Engineer: The target is a bacterial L-rhamnose mutarotase, with this sequence: MTKRYTMALDLKDDPTLIAEYEKFHQAVWPEIQKSIKDAGIEVMEIYRWENRLFMIMETTEDFSFEKKAAMDAANPKVREWEDLMWTYQQGLPGVPEGEKWQVMNKIFEL

The starting binder is a nanobody, with this sequence: QVQLQESGGGLVQPGGSLRLSCAASGTVIRKSTMGWYRQAPGKERELVASILPSGFTFYAESVEGRFTISRDNVKNTLYLQMNSLKPEDTAMYYCRDLKTLSWGQGTQVTVSS

Co-folded model of the target and the binder:
């Protein structure tokens, strides 16, 4: 049985920076792709509307954000990638400074 | 208010070198991601190189190995060392502070024989 998560984040609202962000995702570093798979993430899709991002993840049953965070903290390439991505990203309105992706609540299921 | 002033552009032969400078005021460049962009006639501005507060650098594929971004935190000045210049590098070059989204006014680089 897989688990599913949905998350949101913003980009800085600048057309040049938005285009650069998308370009980086056309060739995500191999080390980052490996780190995602090693954490138990089987599907990851990122969508954009204006400067708002939406991510869908599907994970193995034993996946946890806690374990992924520990793996990321121990991986210099992930830290470099996250620092680079933060150049382009910004937190959602009302979210404490420095926090990135926010897990969304499901409000309806058919 | 952030001000960015580029200099060091000019006319150079293929294979030559130039060093661009960007003097910054109203911002501390060590605390921002700083970038060099270029715009050739009829094209959009494109990122050439950037340097993060951590010192990590990124280069566009077309310039990697030939260009080097650096900064002098005492002078609050960003640099782009451009070696092995090609006619394809001809463009207006701009400095940008990616934290404040501020642009410089640009310096022209022309590579031709």
């Amino acid at each position: 049985m897989t688990k599913r998560y949905t998350m949101a984040l913003d980009l800085k609202d600048d057309p040049t920076l938005i285009a650069e962000y998308e370009k980086f995702h056309q060739a995500v570093w191999p080390e980052i792709q490996k780190s995602i798979k090693d954490a138990g993430i089987e599907v990851m899709e990122i969508y954009r509307w204006e400067n708002r991002l939406f991510m869908i993840m599907e994970t193995t049953e034993d996946f946890s954000f806690e374990k992924k965070a520990a793996m990321d903290a121990a991986n210099p390439k992930v830290r470099e990638w996250e620092d680079l991505m933060w150049t382009y990203q910004q937190g959602l309105p009302g979210v404490p400074e420095g926090e990135k992706w926010q897990v969304m609540n499901k409000i309806f299921e058919l | 208010q952030v001000q960015l002033q580029e200099s060091g552009g000019g006319l150079v032969q293929p294979g030559g070198s130039l060093r661009l400078s960007c003097a910054a005021s109203g911002t501390v460049i060590r605390k921002s991601t700083m970038g060099w962009y270029r715009q050739a006639p009829g094209k959009e501005r494109e990122l050439v190189a950037s340097i993060l507060p951590s010192g990590f650098t990124f280069y566009a594929e077309s310039v990697e190995g030939r260009f080097t971004i650096s900064r002098d935190n005492v002078k609050n000045t960003l640099y782009l060392q451009m070696n092995s210049l090609k006619p394809e590098d001809t463009a207006m070059y701009y400095c940008r502070d990616l934290k404040t989204l501020s642009w410089g006014q640009g310096t022209q680089v022309t590579v031709s024989s």

How does it sit on the target?

Analyst: It lies across a mostly helical patch. Every structure and binding outcome here is a computer prediction, not a measurement. Numbering runs sequentially along each chain rather than following an antibody scheme.

In the binder's CDR1 loop, Thr33 rests against the target's Thr87 and hydrogen-bonds to it. In CDR2, Leu52 meets the target's Asp83 and Leu84, Phe56 meets Trp29 and Glu80, and Phe58 meets Phe24. In CDR3, Arg96 forms a salt bridge with the target's Asp14, Leu98 touches Leu17 and Thr87, and Leu101 also touches Leu17. From the binder's framework, Tyr37 and Leu47 lean on the target's Glu20, with Tyr37 also hydrogen-bonding to it and touching Thr16.

Engineer: Taking that as the working design, what happens with tyrosine in place of the binder's Phe56?

Analyst: Computed binding goes down, so Phe56 stays. Both rings lie against the target's Trp29 and Glu80, and the added hydroxyl finds no hydrogen bond with the target. It may give up contact with water for nothing in return, though the unchanged contacts do not settle the cause.

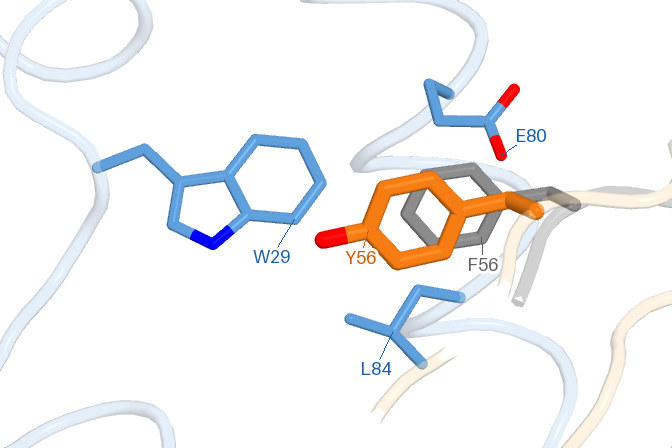
Tyrosine in place of binder Phe56 near Trp29, Glu80 and Leu84, with the old side chain gray, the new one orange and target residues blue. Throughout, dashed lines are the polar contacts of just the one model drawn; a bond that most other predictions lack is treated as absent in the text.

Engineer: And phenylalanine in place of Leu101, in CDR3?

Analyst: The predicted effect is strongly negative. Leucine makes a nonpolar contact with the target's Leu17, whereas the phenylalanine design has no reliable placement on the target. A broad, rigid ring may not fit this spot, but that is only an inference. Leu101 remains.

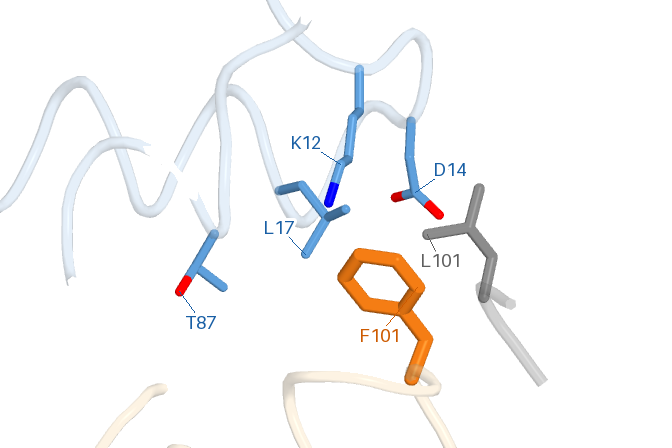
Phenylalanine in place of binder Leu101, with target Lys12, Asp14, Leu17 and Thr87.

Engineer: What about methionine in place of Leu98, in the same loop?

Analyst: It comes out ahead in the prediction and joins the working design. Leucine touches the target's Leu17 and Thr87; methionine keeps Thr87 and trades Leu17 for Tyr88. Its longer, unbranched chain probably lets it reach that aromatic ring, a favorable kind of neighbor for a sulfur-containing side chain.

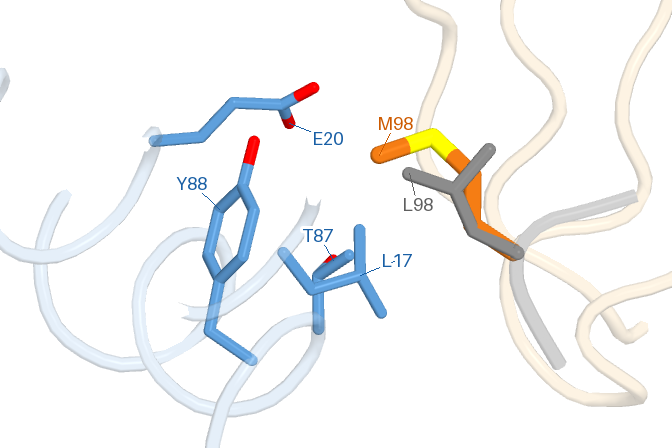
Methionine in place of binder Leu98, with target Leu17, Glu20, Thr87 and Tyr88.

Engineer: How does asparagine in place of Thr33, in CDR1, fare?

Analyst: Computed binding drops sharply, and the threonine is kept. Asparagine still touches the target's Thr87 and still hydrogen-bonds to it, so the contacts do not explain the drop. Keeping a hydrogen bond evidently does not make two side chains interchangeable.

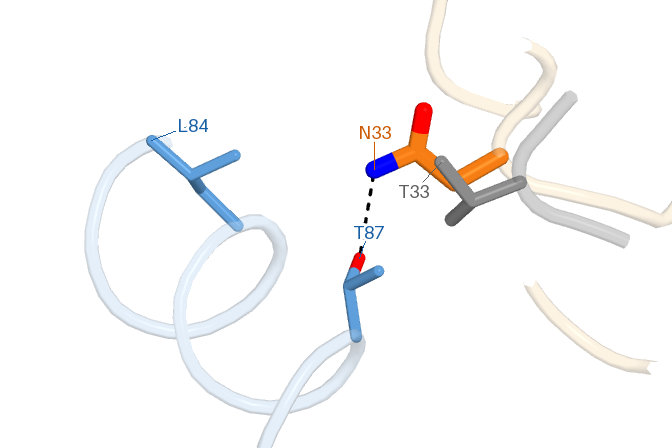
Asparagine in place of binder Thr33, with target Leu84 and Thr87.

Engineer: Suppose CDR2 has glutamine in place of Phe58.

Analyst: The predicted effect is about neutral, so the working design keeps Phe58. The phenylalanine ring meets the target's Phe24, while glutamine lies against Leu84 instead. One contact may roughly compensate for the other.

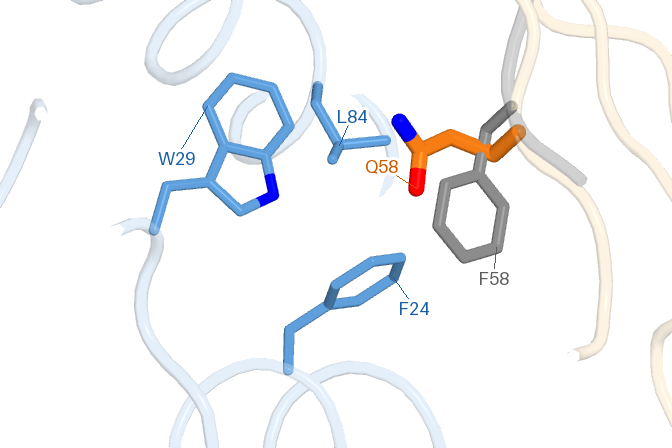
Glutamine in place of binder Phe58, with target Phe24, Trp29 and Leu84.

Engineer: What does histidine in place of Arg96 do in CDR3?

Analyst: That design falls far behind in the prediction. Arginine's long, positively charged side chain forms the salt bridge with the target's Asp14, and with histidine no dependable binding arrangement emerges. Histidine is shorter and mostly uncharged at neutral pH, so it probably cannot stand in for that pairing. Arg96 stays.

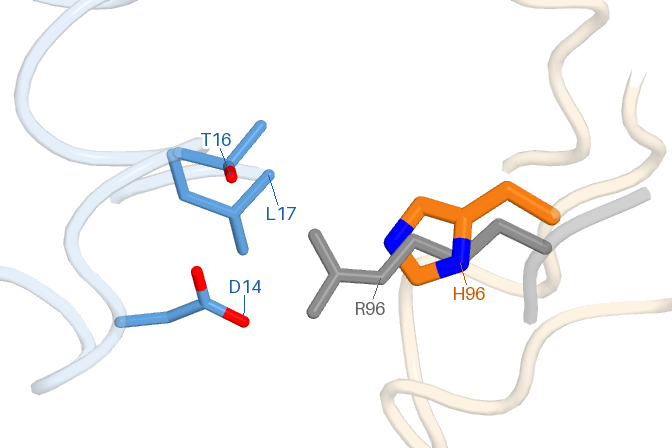
Histidine in place of binder Arg96, with target Asp14, Thr16 and Leu17.

Engineer: And valine in place of Ile29, in CDR1?

Analyst: The predicted effect is negative, and Ile29 is retained. Neither side chain makes lasting contact with the target, so the interface offers no direct explanation. Isoleucine's extra carbon might help support the loop that carries the binder's Thr33.

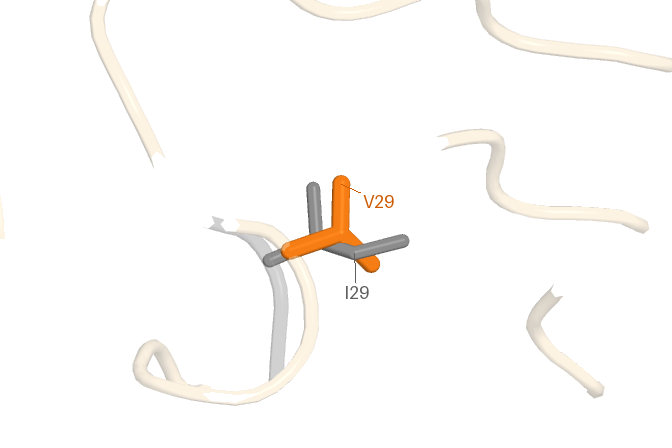
Valine in place of binder Ile29, with no target residue close enough to be drawn.

Engineer: Back in CDR3, how about isoleucine in place of Leu101?

Analyst: Computed binding goes down a long way, so leucine stays. In the working design, Leu101 now touches the target's Asp14 as well as Leu17. Isoleucine keeps both and adds Lys12, which shows that an extra contact need not help. It is the same size as leucine but branches nearer the backbone. Together with the phenylalanine result, that suggests this position is sensitive to shape.

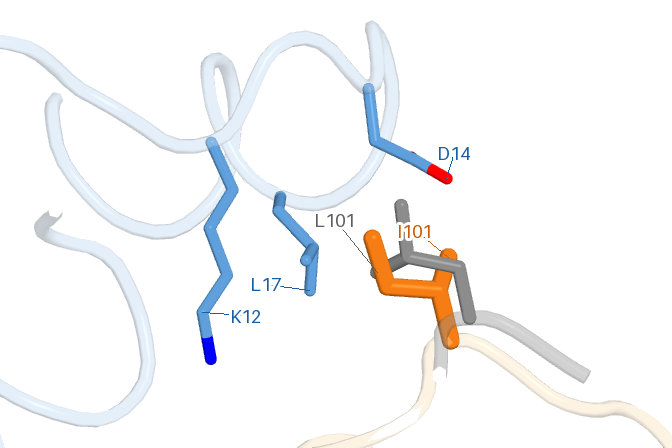
Isoleucine in place of binder Leu101, with target Lys12, Asp14 and Leu17.

Engineer: What follows from valine in place of Leu52, in CDR2?

Analyst: Computed binding goes up, and Val52 is carried forward. Valine touches the target's Asp83 and Leu84 just as leucine does, but its neighbors gain contacts. The binder's Ser54 now hydrogen-bonds to Asp83, and its Phe56 and Phe58 both reach Leu84. The smaller side chain seems to let the whole loop settle closer to the target's helix.

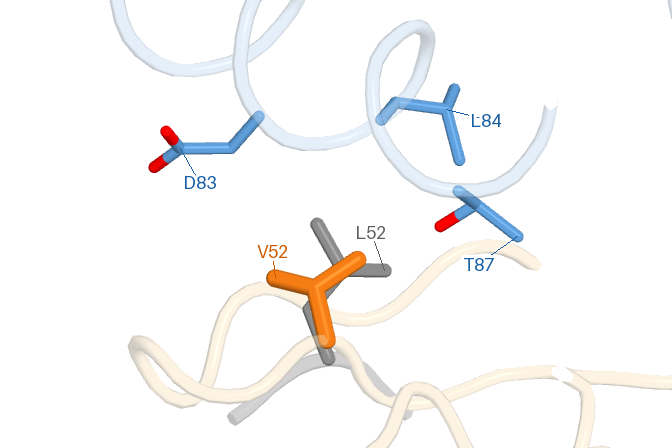
Valine in place of binder Leu52, with target Asp83, Leu84 and Thr87.

Engineer: What about valine in place of Thr33?

Analyst: Here the predicted effect is heavily negative, and Thr33 remains. Valine has nearly threonine's shape, but a methyl replaces the hydroxyl, so the side chain cannot hydrogen-bond to the target's Thr87. The design has no trustworthy pose on the target. The hydroxyl probably matters, although the asparagine result suggests that a polar group alone is insufficient.

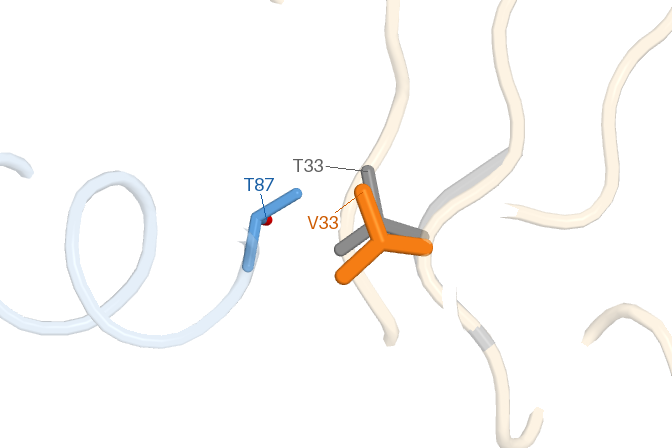
Valine in place of binder Thr33, laid onto the earlier design's pose, with target Thr87.

Engineer: And with tryptophan in place of Phe58?

Analyst: This design comes out ahead in the prediction, so the working design now has Met98, Val52 and Trp58. Tryptophan touches the same target residues that phenylalanine does by this point, Phe24 and Leu84. Its larger double ring plausibly covers those two nonpolar side chains more fully.

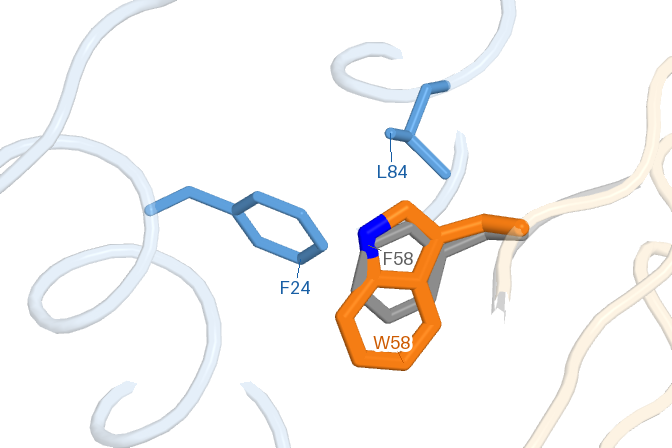
Tryptophan in place of binder Phe58, with target Phe24 and Leu84.

Engineer: How does threonine in place of Ser54, also in CDR2, compare?

Analyst: Computed binding is essentially unchanged, and Ser54 is left as it is. Both residues offer a hydroxyl, and both hydrogen-bond to the target's Asp83. Threonine's additional methyl appears to be tolerated without contributing anything.

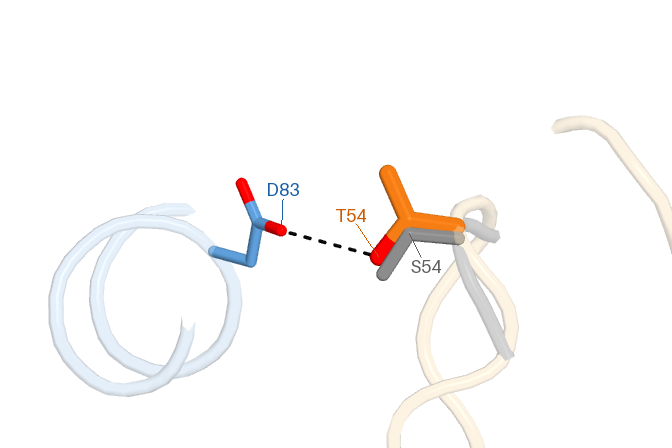
Threonine in place of binder Ser54, with target Asp83.

Engineer: With Trp58 present, what happens with valine in place of Thr33?

Analyst: It again lands far behind in the prediction. Threonine holds its contact and hydrogen bond with the target's Thr87, while the valine design still cannot be placed with confidence. The larger ring in CDR2 does not appear to make up for the missing hydroxyl, and Thr33 stays.

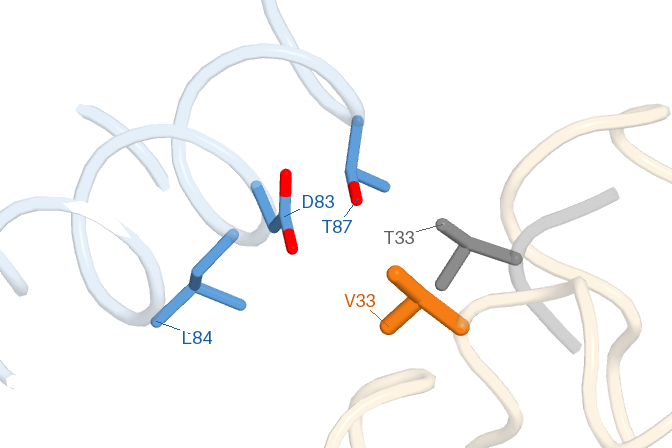
Valine in place of binder Thr33, with target Asp83, Leu84 and Thr87.

Engineer: And histidine in place of Thr33?

Analyst: Computed binding falls steeply, so this replacement is set aside. Histidine preserves the contact and hydrogen bond with the target's Thr87, but the binder's Val52 loses touch with Leu84. The ring may be nudging CDR2 away. Taken together, the results at this position suggest a need for both compactness and hydrogen bonding, which threonine combines.

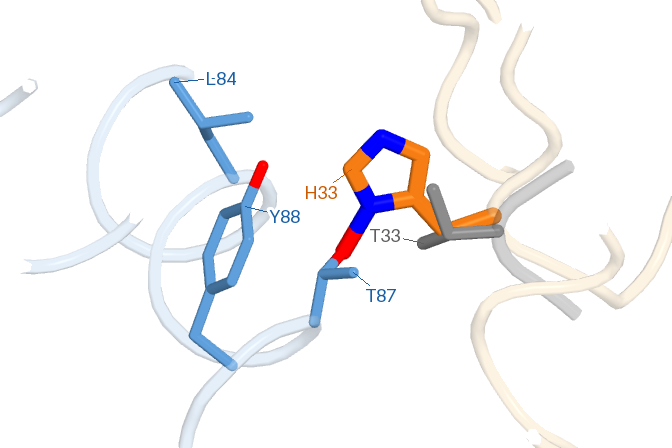
Histidine in place of binder Thr33, with target Leu84, Thr87 and Tyr88.

Engineer: What does isoleucine in place of Met98 bring to CDR3?

Analyst: A large negative predicted effect, so Met98 is kept. Isoleucine gives up the target's Tyr88 and touches Leu17 and Thr87, as the original leucine does. The binder's Tyr37 also loses its contact with the target's Thr16. Both branched residues miss Tyr88 and trail methionine, which supports the idea that reach and flexibility count here.

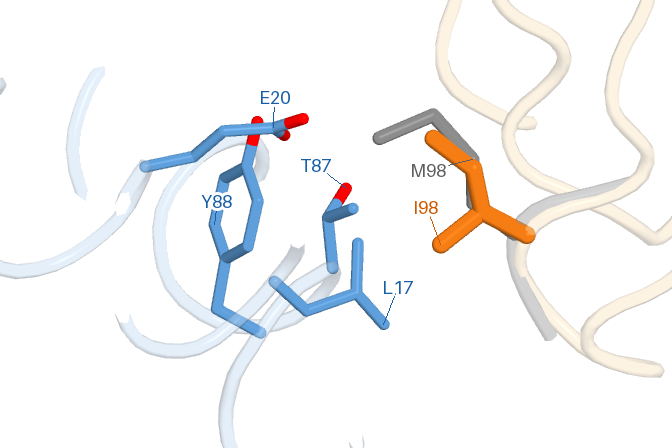
Isoleucine in place of binder Met98, with target Leu17, Glu20, Thr87 and Tyr88.

Engineer: How about isoleucine in place of Val52?

Analyst: It comes out behind in the prediction, and valine stays. Isoleucine still meets the target's Asp83 and Leu84, but the binder's Ser54 loses its hydrogen bond to Asp83, and Trp58 no longer reaches Leu84. That largely undoes what the neighbors gain with valine. Like leucine, isoleucine has one more carbon, apparently enough to hold the loop off the target.

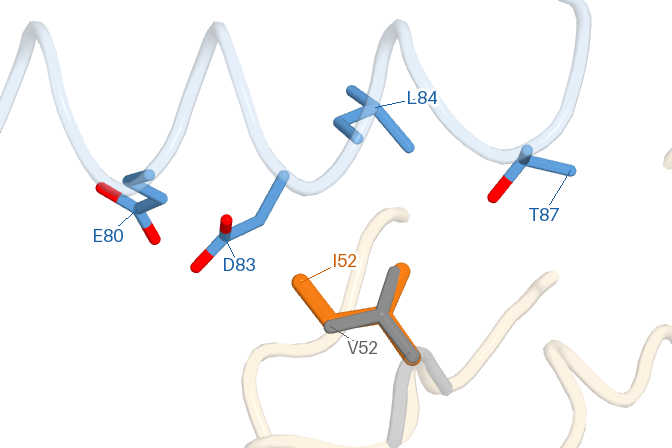
Isoleucine in place of binder Val52, with target Glu80, Asp83, Leu84 and Thr87.

Engineer: What is the outcome with methionine in place of Trp58?

Analyst: Computed binding goes down markedly, leaving Trp58 in the working design. Methionine touches the same target pair, Phe24 and Leu84, but a thin, flexible chain probably covers them less well than a broad double ring. This is not a simple demand for aromatic residues, since glutamine roughly matches phenylalanine in the earlier design. Tryptophan's breadth is the likelier advantage.

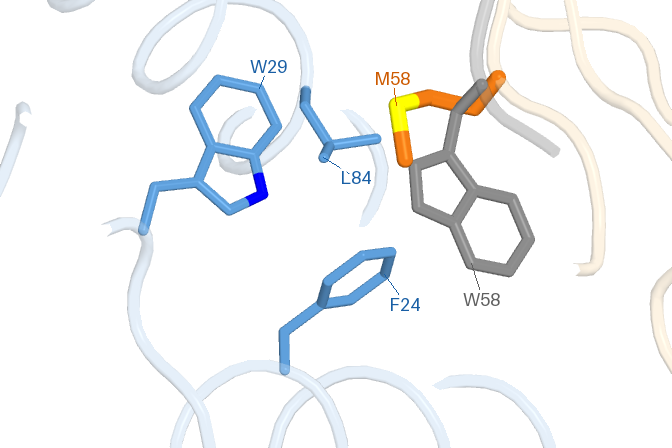
Methionine in place of binder Trp58, with target Phe24, Trp29 and Leu84.

Engineer: And leucine in place of Ser50, in CDR2?

Analyst: The prediction is about level, so Ser50 is retained. Serine only grazes the target's Leu84, whereas leucine sits firmly against it. However, the binder's Val52 and Trp58 both lose their own contacts with Leu84. The new side chain seems to take over a surface that is already in use, with no net gain.

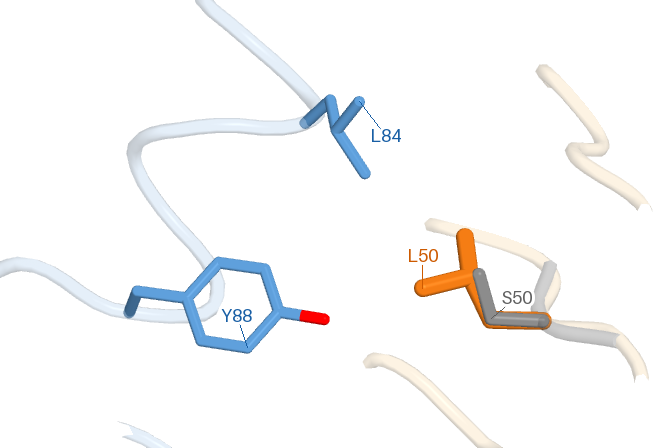
Leucine in place of binder Ser50, with target Leu84 and Tyr88.

Engineer: What about phenylalanine in place of Ser54?

Analyst: The predicted effect is strongly negative, and the serine stays. Its hydrogen bond to the target's Asp83 disappears, and phenylalanine merely brushes that residue. A bulky nonpolar ring is a poor partner for a carboxylate. Since threonine is tolerated, a small side chain with a hydroxyl seems to be what suits this spot.

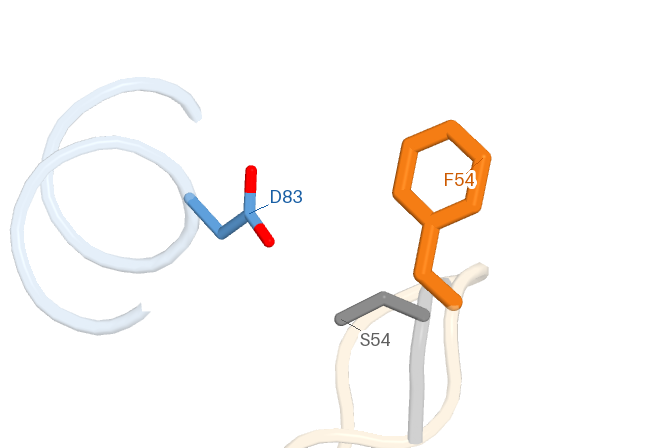
Phenylalanine in place of binder Ser54, with target Asp83.

Engineer: Which design is best overall?

Analyst: The one with valine in place of Leu52, tryptophan in place of Phe58 and methionine in place of Leu98. It comes out far ahead of the start in the prediction, and its interface is modelled with confidence. Its sequence is: QVQLQESGGGLVQPGGSLRLSCAASGTVIRKSTMGWYRQAPGKERELVASIVPSGFTWYAESVEGRFTISRDNVKNTLYLQMNSLKPEDTAMYYCRDMKTLSWGQGTQVTVSS

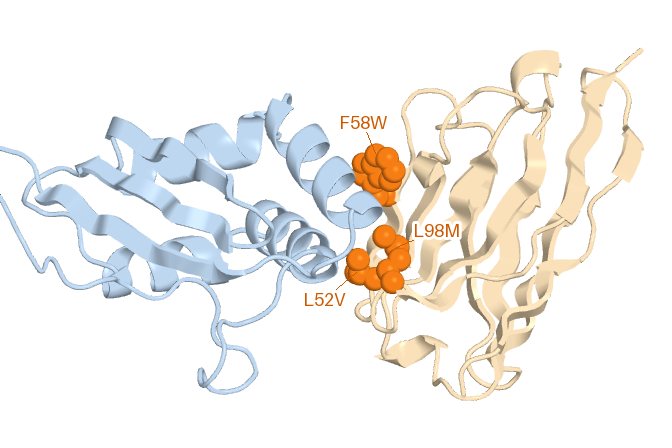
The whole final complex, with the target pale blue, the binder pale orange and the side chains that differ from the start as orange spheres.

Engineer: So what does this target want from a binder?

Analyst: The predictions favor three well-matched polar partners. These are a long, positive arginine at binder position 96 for the target's Asp14, a compact threonine at 33 for Thr87, and serine or threonine at 54 for Asp83.

Around them, the predictions favor nonpolar side chains of particular shapes. A small valine at binder position 52 appears to let CDR2 close in on the target's Asp83 and Leu84. A broad tryptophan at 58 spans Phe24 and Leu84, and phenylalanine at 56 lies against Trp29 and Glu80. A flexible methionine at 98 reaches Thr87 and Tyr88, while leucine at 101 fits beside Asp14 and Leu17. The binder's Tyr37 and Leu47 also meet the target's Glu20, but no replacement tests their importance.

The predictions argue against larger side chains at binder positions 33 and 52, losing the hydroxyl at 33, histidine at 96, and phenylalanine at 54 or 101. They also disfavor tyrosine at 56, methionine at 58, isoleucine at 98 or 101, and trimming Ile29 to valine, even though it lies off the interface. Above all, they favor side chains that fit their own patch of target while leaving their neighbors' contacts intact.